# Tuning a nanobody against YoeB, mutant by mutant

The target is YoeB, a putative mRNA interferase from Bacteroidota, and the binder is a nanobody, numbered sequentially along its chain.

Target: MGKYSVELVGTSKEDLQKIHKSGNKAIIKKIEALFLELSEHPQTGTGKPERLKNLPDMWSRRLDKKNRLLYTISEDLVVVYVVSLQGHYDDK

Starting nanobody: QVQLVESGGGLVQAGGSLRLSCVVSGSISGIFSMGWYRQAPGKQRELVAAIYPLGITLYVDSVKGRFTISKDNAKKTVYLQMNSLKPEDTADYFCNLLDSPNSLEDVWGQGTQVTVSS

Folding the sequences together gives this model.
């Protein structure tokens, strides 16, 4: 059992519905693994955890070449907020 | 191989409740994500609710606040509590793994029919 609870906020639920509708099971499996990692060690792990340059409290994990999981970490509440599971994300 | 047996469907008046059960058997790890799907006549099967590890749940907008998905890992059983049922909830309901391998052959059970009369 991980230290942090993990909550879906922002557009993340809608994004996840779209992923299910697309039938991309590899991304779904990656999301399952990331939820467990975020609960245990939200700043390290798979998918190249990085802070976004222009949103310093926002973190990113790669789901695949096109898709990212964006999240914030609340140490005060001991919660990881998954904000979006956006499609295409360029490094610009 | 994984096998799925749905039960708990039936005929109910609008505003009523039903509890669906899905027993999962076969070669499955202790951690698995499950979804409930439904298919009305002439329509595609669509996700209704999902449960991920850590109890993270997802619902489509049409059922939010009315349906609750839950899981009993010891019994390998997934439930769908359906409250405030509407005629548009009438469908065949199926459970399945969310993250089955990239096998082209998803395994589906026979489903359980829910009919909501107005």
């Amino acid at each position: 059992m991980g230290k942090y609870s993990v909550e879906l906020v922002g557009t993340s639920k809608e994004d996840l519905q779209k992923i299910h509708k697309s039938g991309n099971k590899a991304i779904i499996k990656k999301i399952e693994a990331l939820f467990l990692e975020l609960s245990e060690h939200p700043q390290t792990g798979t998918g190249k955890p990085e802070r976004l340059k222009n949103l310093p409290d926002m973190w990113s994990r790669r789901l695949d070449k096109k898709n990212r999981l964006l999240y914030t970490i609340s140490e005060d509440l001991v919660v990881v907020y998954v904000v979006s599971l956006q499609g295409h994300y360029d490094d610009k | 191989q994984v096998q799925l047996v749905e039960s708990g469907g039936g005929l109910v008046q609008a505003g009523g409740s039903l509890r669906l059960s899905c027993v999962v058997s076969g070669s499955i790890s202790g951690i698995f994500s499950m979804g409930w799907y439904r298919q009305a006549p002439g329509k595609q099967r669509e996700l209704v609710a999902a449960i991920y590890p850590l109890g993270i749940t997802l619902y489509v907008d049409s059922v939010k606040g009315r349906f609750t998905i839950s899981k009993d890992n010891a019994k390998k059983t997934v439930y769908l509590q359906m409250n405030s049922l509407k005629p548009e909830d009438t469908a065949d309901y199926f459970c399945n793994l969310l993250d089955s391998p990239n096998s082209l052959e998803d395994v589906w059970g026979q489903g359980t029919q829910v009919t909501v009369s107005s």

The nanobody sits mainly on the target's helices. From CDR2, Y52, P53, L54, I56 and L58 cover a largely hydrophobic patch that includes target V6, L8, L16, F35 and L36. Binder S33 hydrogen-bonds to target E32, while CDR3 reaches target H20 and K29.

Every structure and effect here is computed, not measured.

## 1. L to E at position 58

Binder L58 rests against target K13, L16 and Q17. The predicted interaction suffers badly with this mutation, and the parent sequence stays. No reliable pose emerges. Glutamate might pair with target K13, but it probably makes a poor cover for L16.

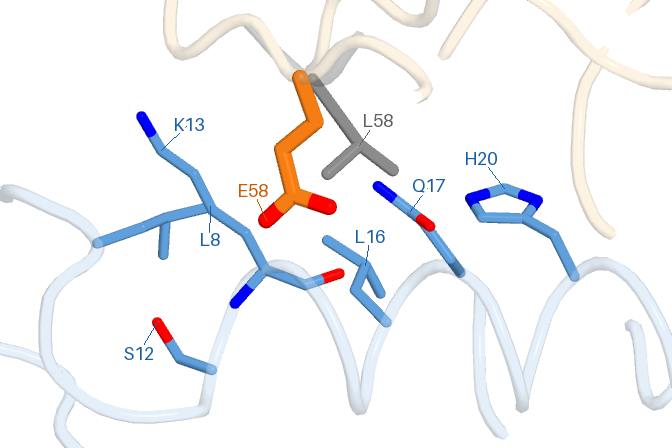
L to E at position 58, overlaid on the earlier pose near target K13, L16 and Q17, with the old side chain gray, the new one orange and target residues blue. In every panel, a dashed line is a polar contact in that particular model; the text counts only contacts that most of the models share.

## 2. F to Y at position 32, S to A at position 100

Binder F32 has no lasting target contact, and S100 only grazes target K25. The mutant is predicted to bind far less avidly and is dropped. Its placement is uncertain, and such sparse original contacts do not explain the loss.

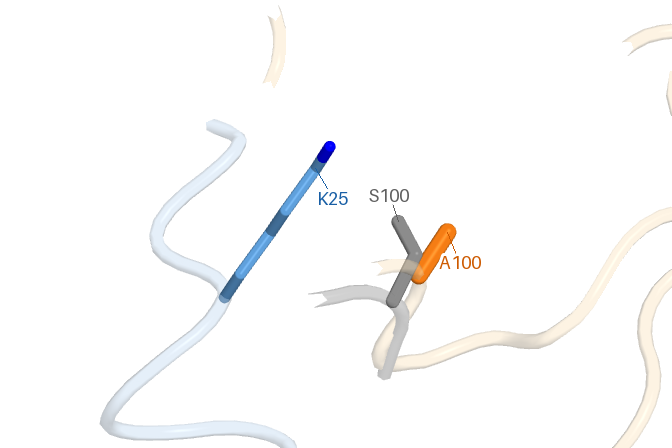
S to A at position 100, beside target K25.

## 3. N to D at position 102

Binder N102, in CDR3, makes no consistent contact with the target. The computed outcome is a loss of engagement, so the parent sequence stands. The aspartate makes none either, leaving the cause unclear.

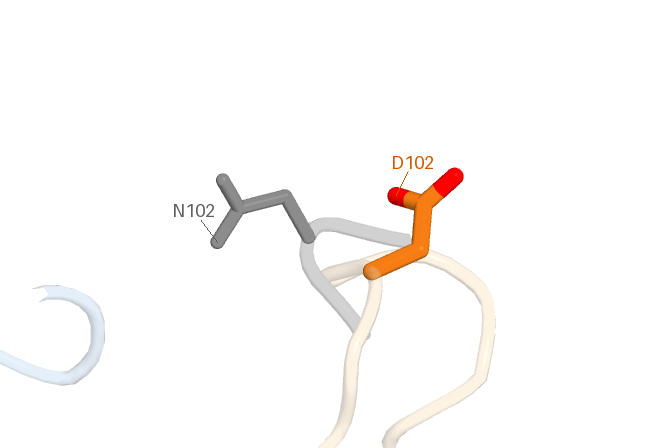
N to D at position 102, with the old binder overlaid on the new pose and no target residue close enough to draw.

## 4. S to A at position 100, E to S at position 105

Binder S100 brushes target K25, while E105 has no regular partner. Predicted affinity sinks far below that of the parent sequence, which is retained. The mutant finds no convincing pose, and neither mutation can be blamed individually.

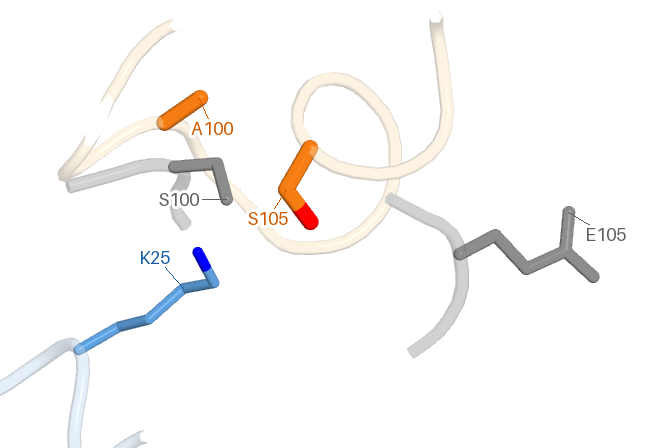
S to A at position 100 and E to S at position 105, with target K25.

## 5. P to S at position 53, S to A at position 100

Binder P53 leans on target E32 and L36, and S100 skims target K25. The pair is predicted to make a tighter binder, and this mutant becomes the parent sequence.

Binder S53 now hydrogen-bonds to target E32 through both backbone and side chain, while S33 loses its bond there. The binder's A100 backbone and N102 bond to target K29. Proline has neither a backbone NH nor a hydroxyl, so serine plausibly suits the carboxylate better. Alanine at 100 also appeared in two losing mutants, but neither mutation is tested alone.

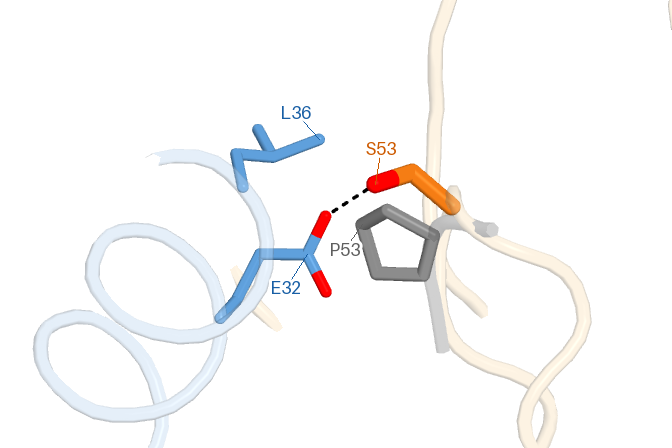
P to S at position 53, with target E32 and L36.

## 6. S to V at position 33, L to N at position 104

Binder S33 now only just reaches target E32, and L104 has no stable contact. The modelled interaction benefits, and both mutations join the parent sequence.

Binder V33 nestles against target I28 and E32, while N104 grazes target K29. Elsewhere, binder I31 gains contact with target E32 and L36, and L58 replaces L98 against target H20. Valine's nonpolar packing may be the gain, though the two mutations share the credit.

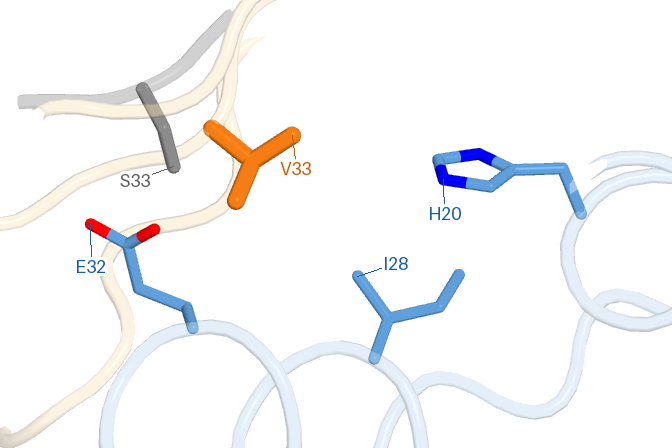
S to V at position 33, among target H20, I28 and E32.

## 7. Y to N at position 52, I to Y at position 56

Binder Y52 touches target L16, H20, I28, E32 and F35, and hydrogen-bonds to H20. Binder I56 covers target V6, L8 and F35. This mutant is expected to bind much less avidly and is set aside.

No dependable pose remains. Asparagine probably cannot fill the ring's space, and tyrosine may crowd the site at 56. Either could be responsible.

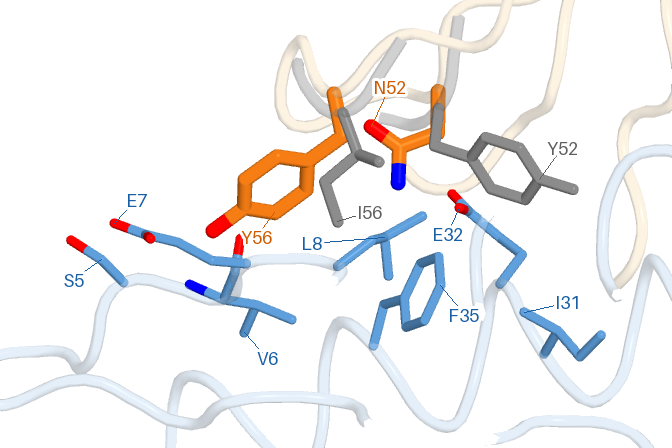
Y to N at position 52 and I to Y at position 56, overlaid on the earlier pose near target V6, L8, E32 and F35.

## 8. Y to T at position 52

This time binder Y52, spanning target L16, H20, I28, E32 and F35, changes alone. The predicted result is a large loss of engagement, and tyrosine stays.

Again the pose is unresolved. Threonine keeps a hydroxyl but is probably too short to reach target H20 or replace the ring's broad packing.

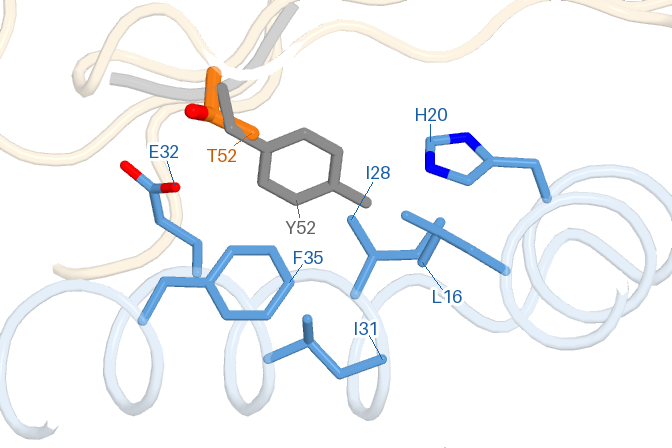
Y to T at position 52, overlaid on the earlier pose near target L16, H20, I28, E32 and F35.

## 9. V to T at position 33

Binder V33 lies against target I28 and E32. The mutant's computed affinity falls below that of the parent sequence, so valine remains.

Threonine gains a hydrogen bond to target E32 but gives up the packing. Since the two side chains have nearly the same shape, this spot seems to value nonpolar contact over another bond, consistent with the earlier move away from serine.

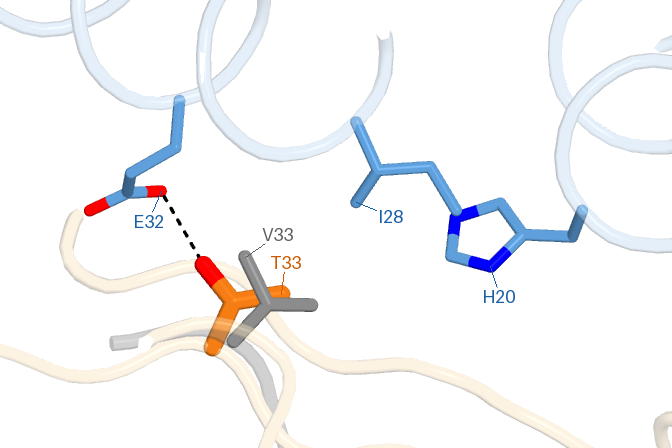
V to T at position 33, among target H20, I28 and E32.

## 10. S to E at position 103

Binder S103 hydrogen-bonds to target K29 through its backbone. The mutation is predicted to leave binding neither tighter nor looser, and is not adopted.

Glutamate keeps the same bond and adds no salt bridge. A backbone contact presumably cares little about the side chain attached.

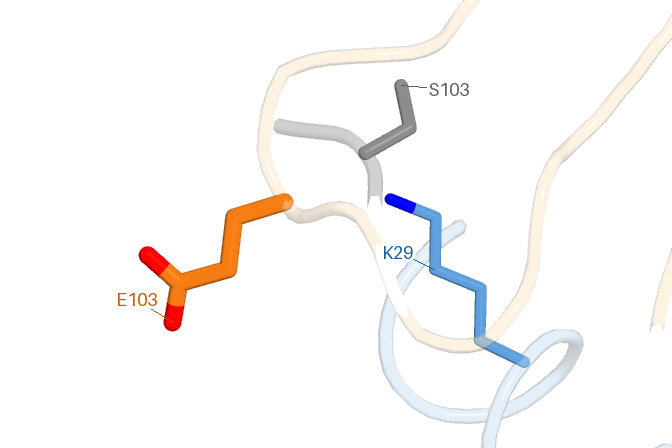
S to E at position 103, beside target K29, with the old binder overlaid on the new pose.

## 11. Y to F at position 52, L to I at position 98

Binder Y52 bonds to target H20 amid its broad packing, and L98 sits against target K25, I28 and K29. The modelled interaction suffers greatly, leaving the parent sequence in place.

Binder F52 still meets target L16, E32 and F35 but loses H20 and I28, although binder A50 picks up contact with H20. Binder I98 keeps leucine's partners. The missing hydroxyl is the likelier cause, but isoleucine's different branching could contribute.

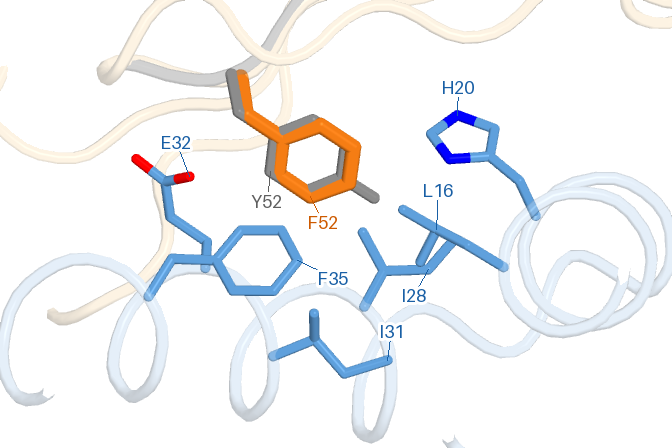
Y to F at position 52, with target L16, H20, I28, E32 and F35.

## 12. L to I at position 54

Binder L54 covers target V6, F35 and L36. The mutant is expected to bind about as avidly as before, and leucine is kept.

Isoleucine touches the same residues, suggesting that this patch accepts either shape of hydrophobic side chain.

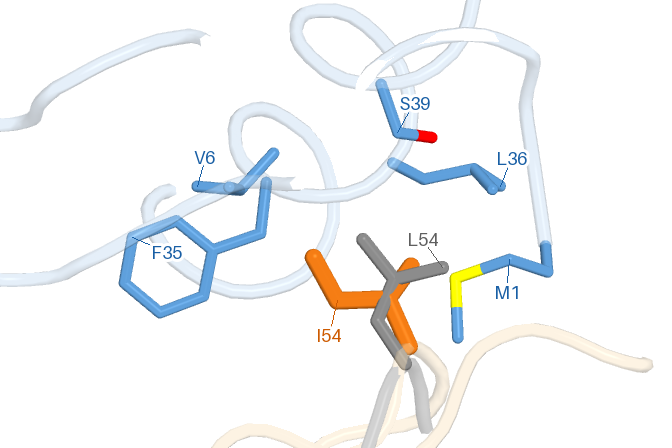
L to I at position 54, against target V6, F35 and L36.

## 13. F to Q at position 32, S to G at position 103

Binder F32 lightly touches target E32, and the S103 backbone bonds to target K29. Predicted engagement is essentially unchanged, and neither mutation is carried forward.

Binder Q32 makes the same light contact, while G103 loses its hold on the target. Unless the effects cancel, neither the ring nor that backbone bond seems essential.

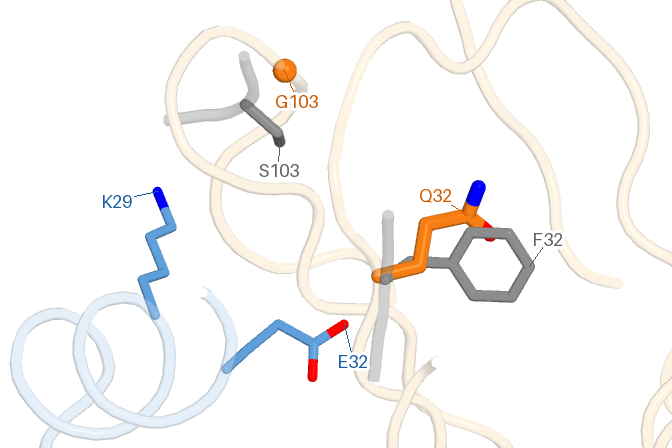
F to Q at position 32 and S to G at position 103, with target K29 and E32.

## 14. L to S at position 54, L to W at position 58

Binder L54 lies on target V6, F35 and L36, and L58 on target L16, Q17 and H20. Modelled affinity drops far below that of the parent sequence, which stays.

The mutant has no trustworthy pose. Serine may leave the hydrophobic patch uncovered, and tryptophan may be too bulky, but their effects cannot be separated.

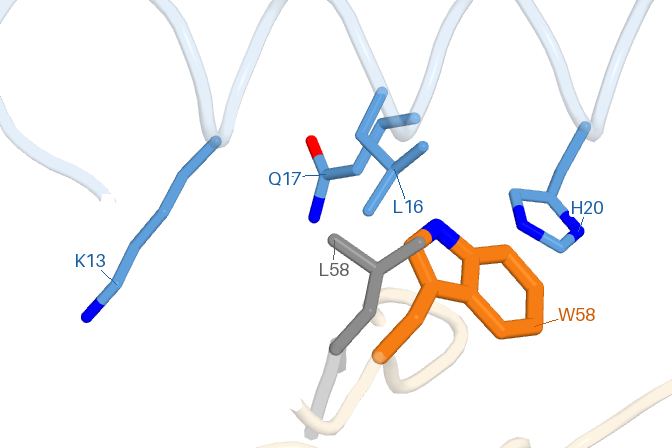
L to W at position 58, near target K13, L16, Q17 and H20.

## 15. I to S at position 31

Binder I31 presses against target E32 and L36. The mutation is predicted to make a tighter binder and enters the parent sequence.

Serine trades that packing for a hydrogen bond to target E32, and the binder's F32 backbone now bonds there too. A small donor apparently suits this side of the carboxylate better than a hydrocarbon does.

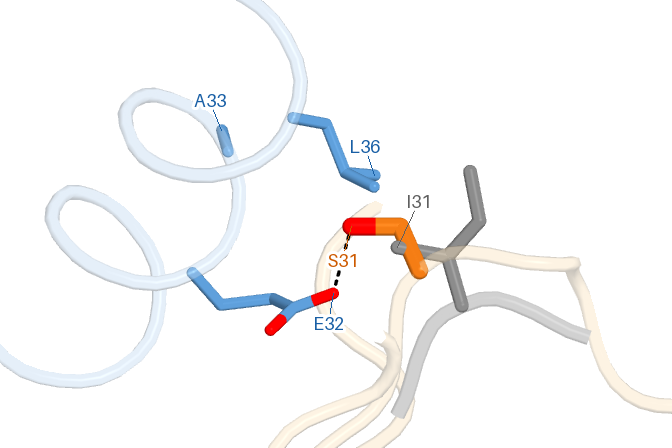
I to S at position 31, with target E32, A33 and L36.

## 16. S to Y at position 31, F to Y at position 32

Binder S31 and the backbone of F32 both hydrogen-bond to target E32. The predicted interaction suffers, and the mutant is dropped.

Binder Y31 touches target L36 but loses the E32 bond, while Y32 keeps its backbone bond. Losing serine's bond is a plausible cause, although tyrosine at 32 was also part of an earlier losing pair.

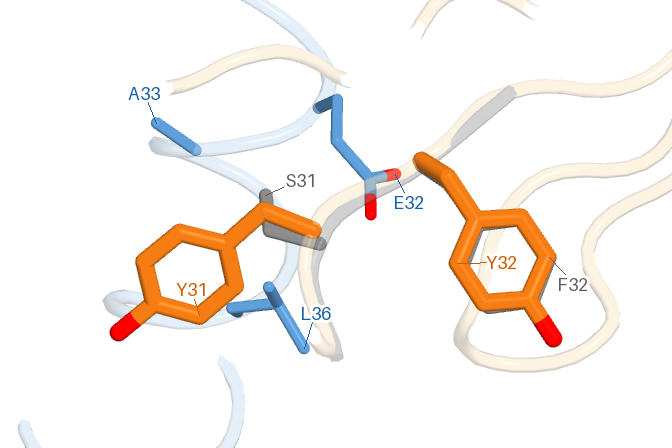
S to Y at position 31 and F to Y at position 32, with target E32, A33 and L36.

## What this target wants

The best design is mutant 15, with a confidently modelled interface and predicted binding far better than the start. It carries I to S at position 31, S to V at 33, P to S at 53, S to A at 100 and L to N at 104.

Final nanobody: QVQLVESGGGLVQAGGSLRLSCVVSGSISGSFVMGWYRQAPGKQRELVAAIYSLGITLYVDSVKGRFTISKDNAKKTVYLQMNSLKPEDTADYFCNLLDAPNSNEDVWGQGTQVTVSS

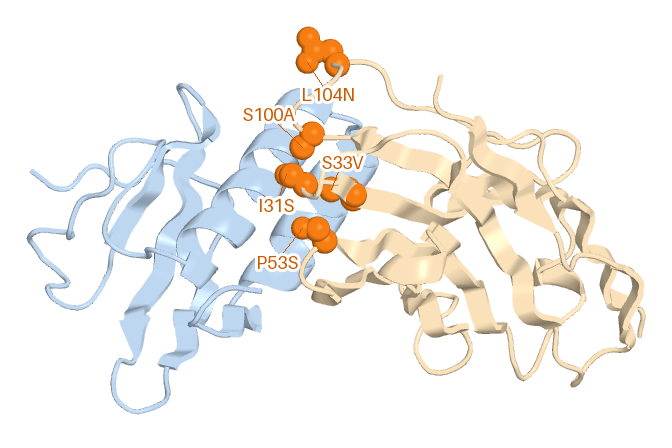
The final complex, with the target pale blue, the binder pale orange and side chains that differ from the start as orange spheres.

The predictions favor a hydrophobic CDR2 face. Tyrosine at binder position 52 supplies both broad packing and a bond to target H20, and every mutant replacing it fares far worse. Leucine or isoleucine at 54, with isoleucine at 56, covers the patch around target V6 and F35. Leucine at 58 covers target L16.

Around target E32, they favor small hydrogen-bond donors at binder positions 31 and 53, with nonpolar valine at 33 reaching target I28. In CDR3, binder L98 packs on target K25, I28 and K29, the A100 backbone bonds to K29, and D106 forms a salt bridge with K25. Position 103 appears tolerant.

They disfavor glutamate at binder position 58, threonine at 33, aspartate at 102 and a large side chain at 31. Tyrosine at 32 or 56, serine at 54 and tryptophan at 58 also deserve caution, though each is seen only alongside another mutation.